# Binder substitutions against a flavodoxin-like domain-containing protein

The target was a flavodoxin-like domain-containing protein.

Target sequence: MDSIIVYVSIHHKNTEKVAKVIAEVLNARLVKPWEIKPEELLKYDLIGFGSGIYYWKHHRALFELINKLPKVEGKKAFIFSTAGLNIPFINHRKLRKVLREKGFEIVGEFSCRGWDTNGWLAEIGGLNKGHPNEKDLENARKFAENLKASI

Starting binder sequence: MDDYNFNYTLEEIIERTKEEFKEAMEQFLEIVKKHPDKKLIQKVLDYFDNFIKFIKDEGFDEIEEKEDLRIAYKEVKAEVKYLRDSFVKIVLSQ

Predicted structure:
């Protein structure tokens, strides 16, 4: 199964660390949203989407790429994030919705804490310093192993 | 397909969400105790208030068609309000 991971990682490489662990397990190509055209993205059977969380949702660049996609059939997606407040019930809501509206089958979601120094949080050293930690990355590996075994 | 998370039930997701807010509040309380500052306290209150406003502005707890999800958003919003008020009481008692 050919796999690709589309991700945005702005601060502290939080999301990039997670994306690399998942890609290693899946043998997936890693790209940023602006590095791939919609038609090339659709050549993959499994597409991962991940970013840090901004205003309770994924980075806008993911939504911009997804918006350019036609309706799809038989495509599988997974979602991941790193966040100062690790609440994927809220944080993943919009991305989950737009992917389903495009016709993706969402086959997994992963999230963990990330070191968040956004805005005023920087003044206090941020939330979750040291995250993603080794346990977070091991959990990301287990997520990817379970995903690989189920598809 | 209506599954939010393949590893957890909706009830477990709600409880984990509440726990994340509790743990954030505990981090903020530790910092405020160490460096009491009215501006910092206000920024913490704004953090909670911004989430409450987000849920209200999006209408998740009123217009969400699935009753279980609407109730879940209401429960999370109520917990965040409770934590915010608890934070205020704790910092005023010092």
């Amino acid at each position: 199964m050919d796999s690709i991971i589309v991700y945005v990682s702005i601060h502290h490489k939080n999301t990039e660390k997670v994306a690399k662990v998942i890609a290693e397990v899946l043998n997936a190509r890693l790209v940023k949203p602006w590095e791939i055209k919609p038609e090339e993205l659709l050549k993959y059977d499994l597409i991962g989407f991940g970013s840090g969380i901004y205003y309770w949702k994924h980075h806008r660049a993911l939504f911009e790429l997804i918006n350019k996609l036609p309706k799809v059939e038989g495509k599988k997606a997974f979602i991941f994030s790193t966040a100062g407040l690790n609440i994927p019930f809220i944080n993943h809501r919009k991305l989950r919705k737009v992917l389903r509206e495009k016709g993706f089958e969402i086959v997994g979601e992963f999230s963990c804490r990330g070191w968040d120094t956004n805005g005023w949080l920087a003044e206090i050293g941020g939330l979750n310093k040291g995250h993603p930690n080794e346990k977070d990355l091991e959990n990301a590996r287990k997520f990817a192993e379970n995903l690989k075994a189920s598809i | 397909m209506d599954d939010y998370n393949f590893n957890y039930t909706l009830e477990e997701i709600i409880e984990r969400t509440k726990e994340e807010f509790k743990e954030a509040m505990e981090q903020f309380l530790e910092i405020v105790k160490k460096h009491p500052d009215k501006k910092l306290i206000q920024k913490v209150l704004d953090y909670f208030d911004n989430f409450i406003k987000f849920i209200k502005d999006e209408g998740f707890d009123e217009i969400e068609e699935k009753e279980d999800l609407r109730i879940a958003y209401k429960e999370v919003k109520a917990e965040v309000k409770y934590l915010r008020d608890s934070f205020v009481k704790i910092v005023l008692s010092q």

All structures and binding changes here were computed from predicted interfaces, and none was measured.

## The two helices facing target Trp120 and Asn86

The first design made the substitution Leu40Met in binder helix 2, where leucine rested against target Trp120 and Ile124. Introduced into this binder, it was predicted to be neutral for binding. Methionine kept both contacts, as might be expected of a similarly sized nonpolar residue. The starting binder remained the incumbent, the best design so far.

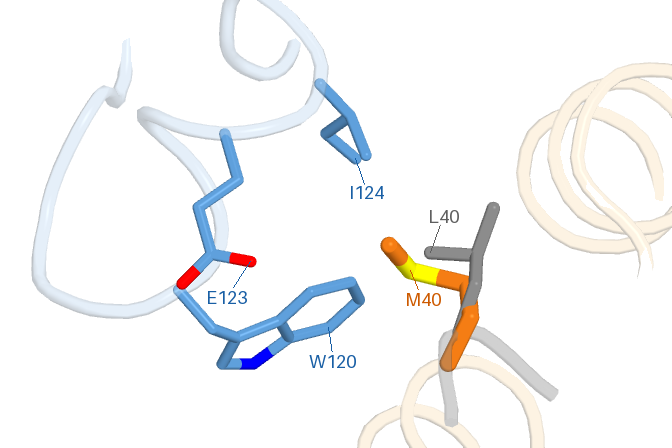
Leu40Met beside target Trp120, Glu123 and Ile124, with the old side chain gray, the new one orange and target residues blue. In every panel, a dashed line is a polar contact in that particular model; the text counts only contacts that most of the models share.

Next came Glu20Phe/Lys43Tyr/Phe54Gln/Ile55Val. Binder Glu20 had formed a salt bridge with target Arg113, hydrogen-bonded to the Asn86 backbone and touched Ile87. Lys43 lay against target Trp120, Phe54 against Trp56 and Ile90, and Ile55 grazed Ile90. The model marked this as probably a worse binder. The binder shifted, and Phe20 kept only target Ile87. Tyr43 added target Leu121, Gln54 traded nonpolar packing for hydrogen bonds, and Val55 made no lasting contact. The losses at 20 and 54 were plausible causes, but could not be separated.

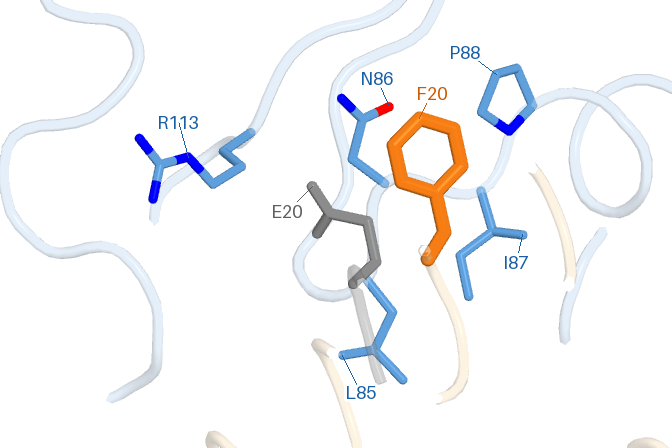
Glu20Phe near target Leu85, Asn86, Ile87, Pro88 and Arg113.

Ile13Val/Phe21Asn changed helix 1, where Ile13 had touched target Phe89, and Phe21 target Leu85 and Ile87. The predicted interaction with the target suffered. Val13 kept Phe89 and added Pro88, but Asn21 only brushed Leu85, and binder Glu20 lost its hydrogen bond. A small polar residue facing a hydrophobic patch seemed the likelier culprit.

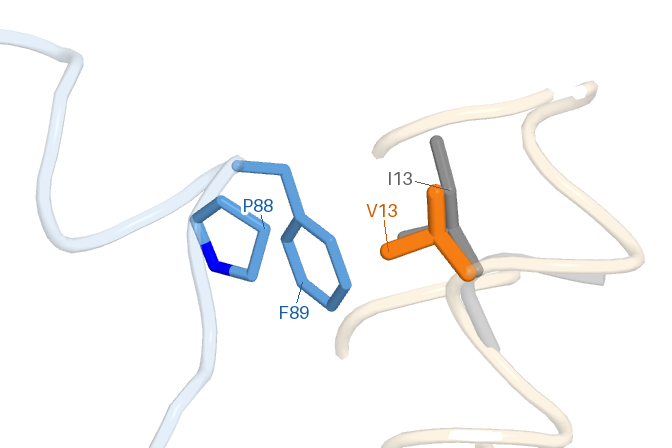
Ile13Val near target Pro88 and Phe89, with the old binder overlaid on the new pose.

Glu20Phe was then tried alone, replacing the glutamate that engaged target Asn86, Ile87 and Arg113. The variant was predicted to lower affinity. The ring still touched Asn86 and Arg113 but formed neither the hydrogen bond nor the salt bridge, suggesting that this site needed polar pairing more than bulk.

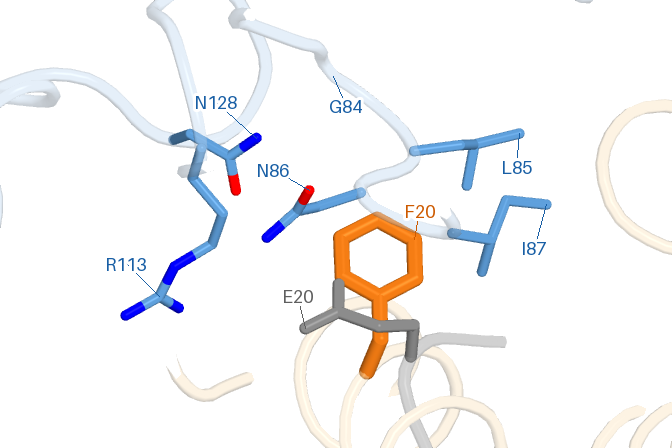
Glu20Phe among target Gly84, Leu85, Asn86, Ile87, Arg113 and Asn128.

Leu40Asn returned to the leucine beside target Trp120 and Ile124. For predicted binding, it was a neutral change. Asparagine retained only a faint contact with Ile124, so this position apparently contributed little. The starting binder was still the incumbent.

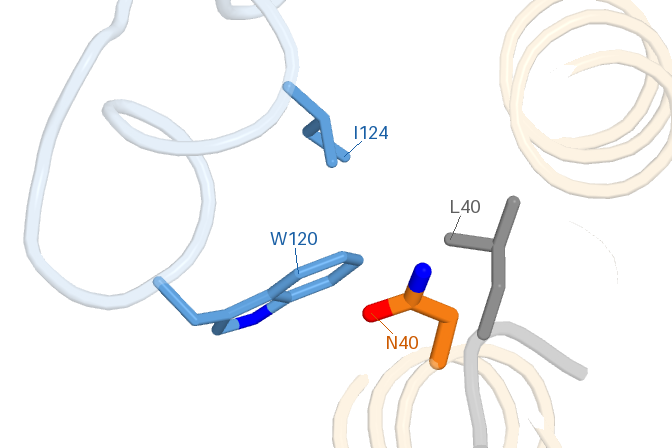
Leu40Asn beside target Trp120 and Ile124.

## Helix 1 along the target's Asn86 loop

Arg16Gln replaced a binder arginine with no consistent target contact. The model rated it as probably a better binder, and it became the incumbent. Gln16 hydrogen-bonded to the backbone of target Asn86. Its neutral amide may have suited that loop better than a long, positive side chain near target Arg113.

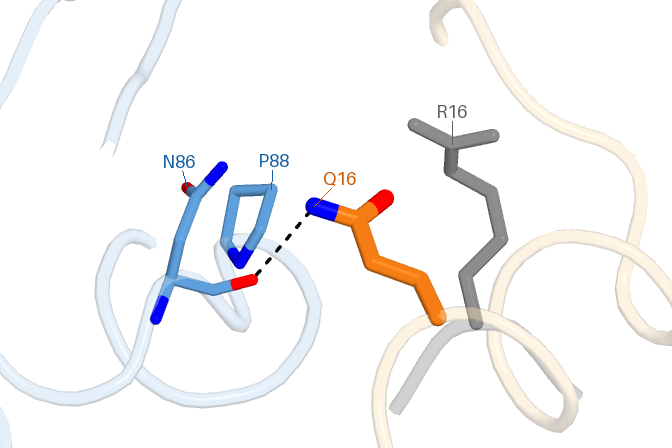
Arg16Gln near target Asn86 and Pro88.

In Thr17Ile/Glu65Asp, the original threonine touched target Ile87, while the loop glutamate had no regular partner. The modelled interaction benefited, and both substitutions were carried forward. Ile17 still met Ile87, and Asp65 stayed off the interface. Replacing a hydroxyl with hydrocarbon plausibly made a better match for the target's isoleucine, although neither substitution was tested alone.

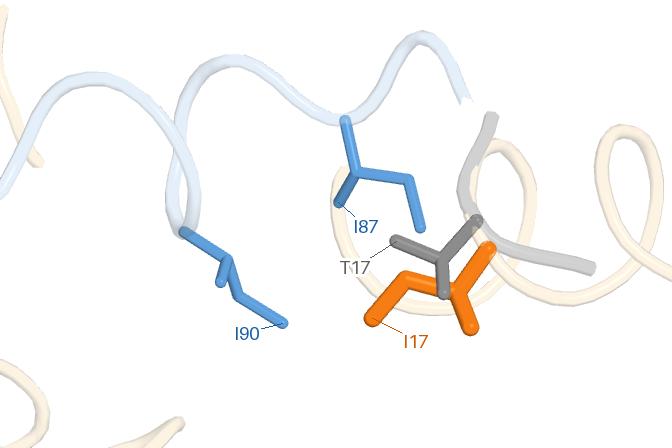
Thr17Ile near target Ile87 and Ile90.

## The nonpolar face and its edges

Phe28Tyr/Phe54Val altered two binder rings. Phe28 had nestled among target Trp120, Leu121, Ile124 and Leu127, and Phe54 against target Trp56, Ile90 and Arg93. This variant was computed to lower affinity, so the incumbent stayed. Tyr28 lost Leu121 and Ile124, while Val54 reached only Trp56. A hydroxyl in a greasy pocket and a shortened side chain could each have been responsible.

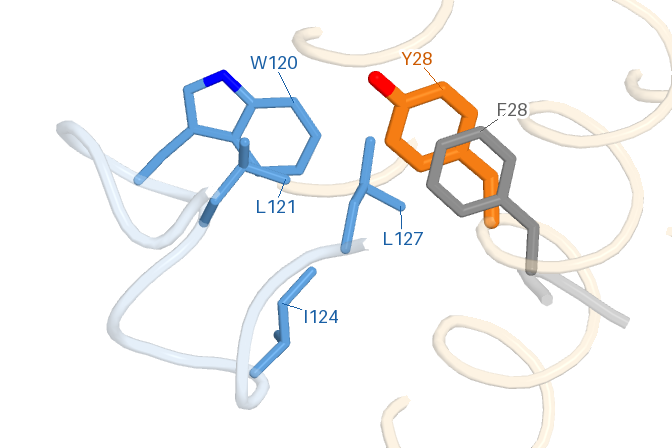
Phe28Tyr among target Trp120, Leu121, Ile124 and Leu127.

The next design was Tyr8Trp/Ile31Ala/Asp61Glu/Lys74Asn. Binder Tyr8 had skimmed target Pro88, Ile31 touched target Ile124, and neither Asp61 nor Lys74 had a stable partner. Together, these were a predicted improvement for binding, giving a new incumbent. Trp8 spread across target Pro88, Phe89 and Glu109, and Glu61 formed salt bridges with target Arg93 and Lys94. Ala31 kept its contact, and Asn74 made none. The larger ring and longer acid probably reached surface their predecessors missed, but their shares were unresolved.

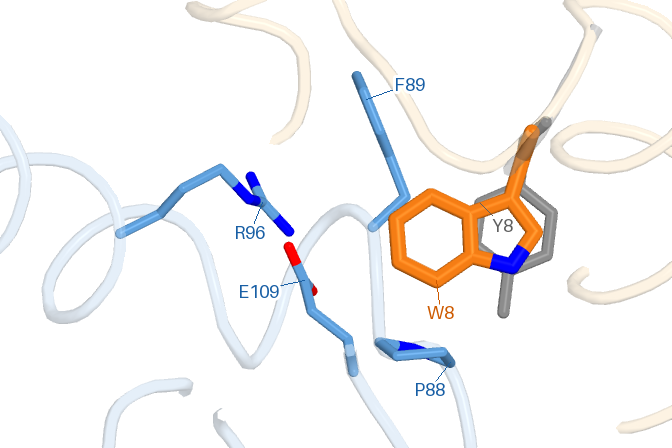
Tyr8Trp near target Pro88, Phe89, Arg96 and Glu109.

Lys43Arg/Tyr47Arg/Phe54Ser/Ile63Ala followed. Binder Lys43 had touched target Trp120, and Tyr47 both Leu85 and Trp120. Phe54 covered target Trp56, Ile90 and Arg93, and Ile63 met Phe89. The prediction was for a far worse binder, and the design was dropped. Arg43 and Arg47 gained salt bridges to target Glu123 and Asp116, respectively. However, Ser54 and Ala63 made only marginal contact, the binder moved, and Trp8 lost its partners. The new charge pairs apparently could not make up for the lost packing.

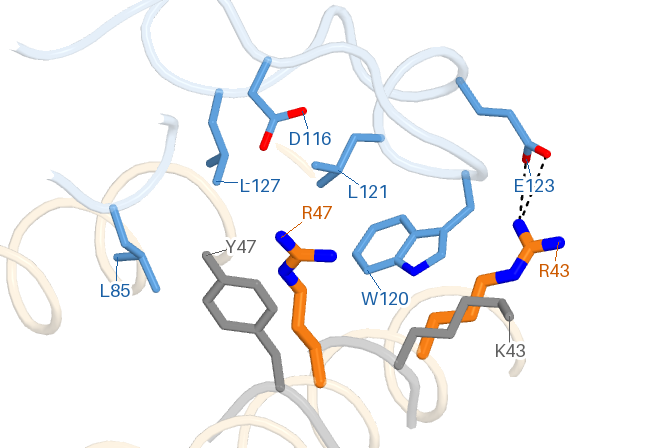
Tyr47Arg and Lys43Arg near target Leu85, Asp116, Trp120, Leu121, Glu123 and Leu127.

Phe21Trp enlarged a binder ring that now touched only target Leu85. The predicted interaction was essentially unaffected, and Phe21 stayed. Tryptophan met the same leucine, suggesting that either aromatic residue could cover it.

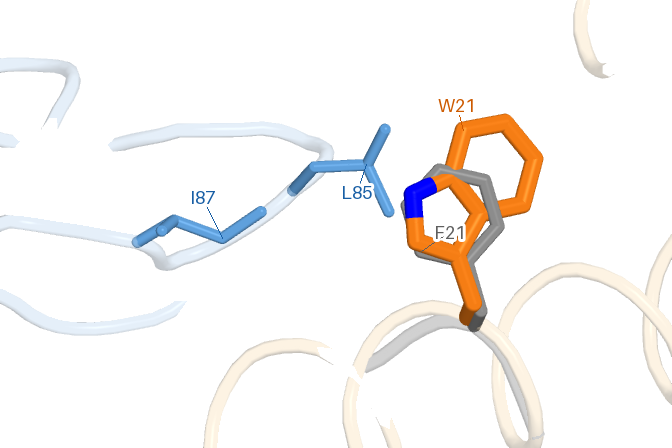
Phe21Trp near target Leu85 and Ile87.

Tyr47Glu replaced the binder tyrosine lying against target Leu85 and Trp120. The variant was modelled as preserving affinity, leaving the incumbent unchanged. Glutamate gave up that packing but hydrogen-bonded to Trp120, which may have compensated.

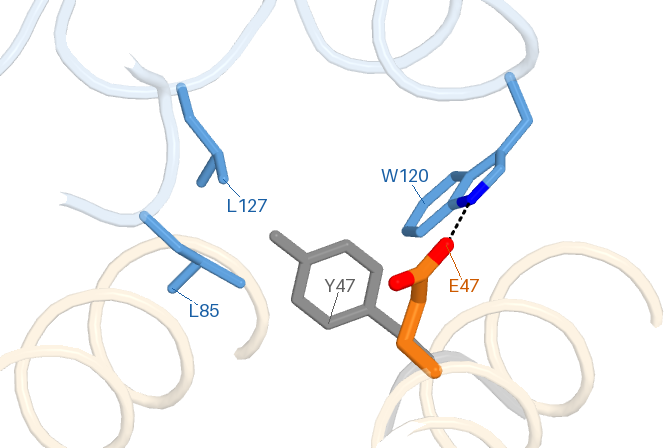
Tyr47Glu near target Leu85, Trp120 and Leu127.

## The binder loop facing target Arg93

In Ile55Ala/Glu58Lys, the isoleucine had only grazed target Ile90, while the glutamate formed salt bridges with target Arg93 and Lys94. The pair was predicted to be neutral for binding and was not kept. Ala55 lost contact, Lys58 hardly reached Arg93, and binder Glu61 lost its bridge to Lys94. The contacts did not explain this tolerance, though the remaining acids may have sufficed.

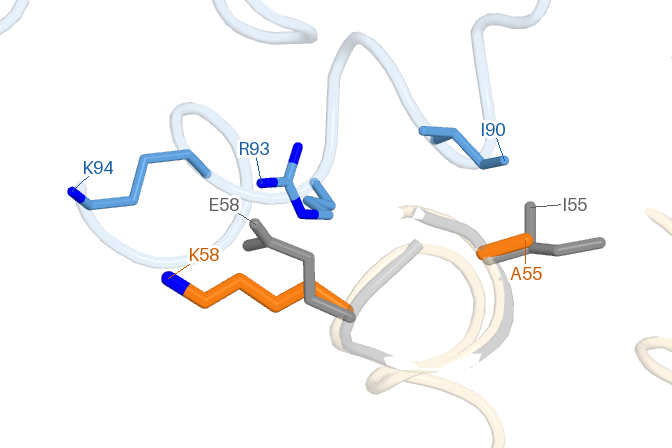
Glu58Lys and Ile55Ala near target Ile90, Arg93 and Lys94.

Ile63Met changed a binder loop residue resting on target Phe89. The model judged it probably a worse binder. Methionine found no persistent partner, and binder Phe51, Phe54 and Phe60 each lost a contact, although some others formed. The branched isoleucine may have helped seat the loop.

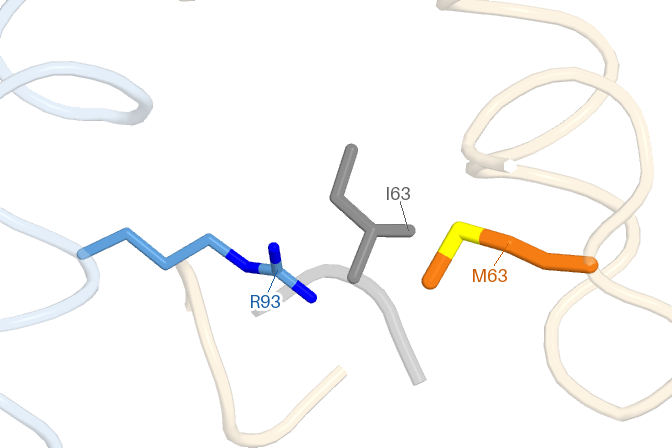
Ile63Met near target Arg93, with the old binder overlaid on the new pose.

Ile17Val/Glu62Lys replaced the isoleucine against target Ile87 and a glutamate that touched target Phe89 and Arg93 and formed a salt bridge with Arg96. The computed interaction suffered. Val17 kept Ile87, while Lys62 kept Phe89 and Arg93 but lost Arg96. Binder Glu61 also lost its bridge to target Lys94. Charge reversal beside this basic helix was the likelier cause, though the smaller valine may have contributed.

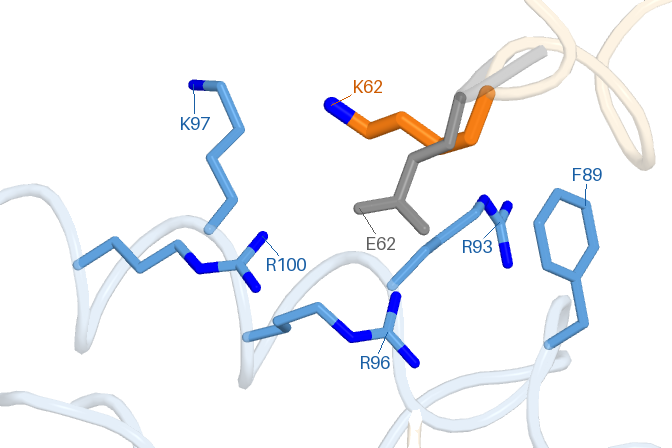
Glu62Lys near target Phe89, Arg93, Arg96, Lys97 and Arg100.

## The whole interface

The best design carried Tyr8Trp/Arg16Gln/Thr17Ile/Ile31Ala/Asp61Glu/Glu65Asp/Lys74Asn. It was predicted to bind far better than the starting binder, with a confidently modelled interface.

Final binder sequence: MDDYNFNWTLEEIIEQIKEEFKEAMEQFLEAVKKHPDKKLIQKVLDYFDNFIKFIKDEGFEEIEDKEDLRIAYNEVKAEVKYLRDSFVKIVLSQ

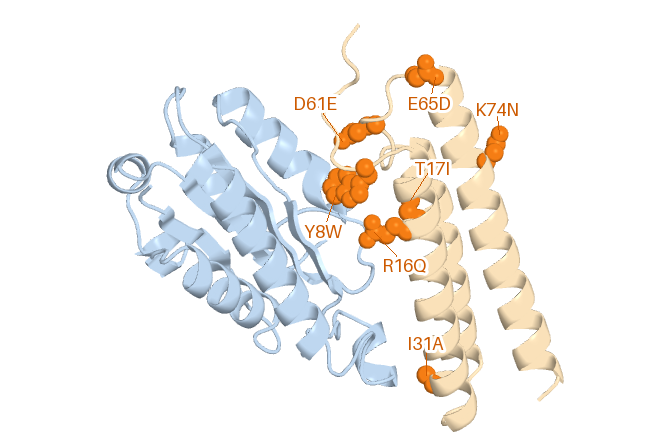
The final complex, with the target pale blue, the binder pale orange and side chains that differ from the start as orange spheres.

The predictions favored broad nonpolar coverage: binder Phe28 in the pocket around target Trp120, Phe51 and Phe54 over target Trp56 and Ile90, an aromatic at 21 against target Leu85, Ile17 against target Ile87, and Trp8 and Ile63 on target Phe89. Support for most of these came from combined substitutions or contacts alone.

Among polar residues, they favored binder Gln16 and Glu20 at the target's Asn86 backbone, with Glu20 also pairing with Arg113, and glutamates at 61 and 62 facing target Arg93, Lys94 and Arg96. Binder positions 40, 47, 55 and 58 tolerated the changes tried in the neutral designs. The predictions argued against phenylalanine at 20 and methionine at 63 and, less directly, against lysine at 62, tyrosine at 28, and small or polar replacements for the rings at 21 and 54.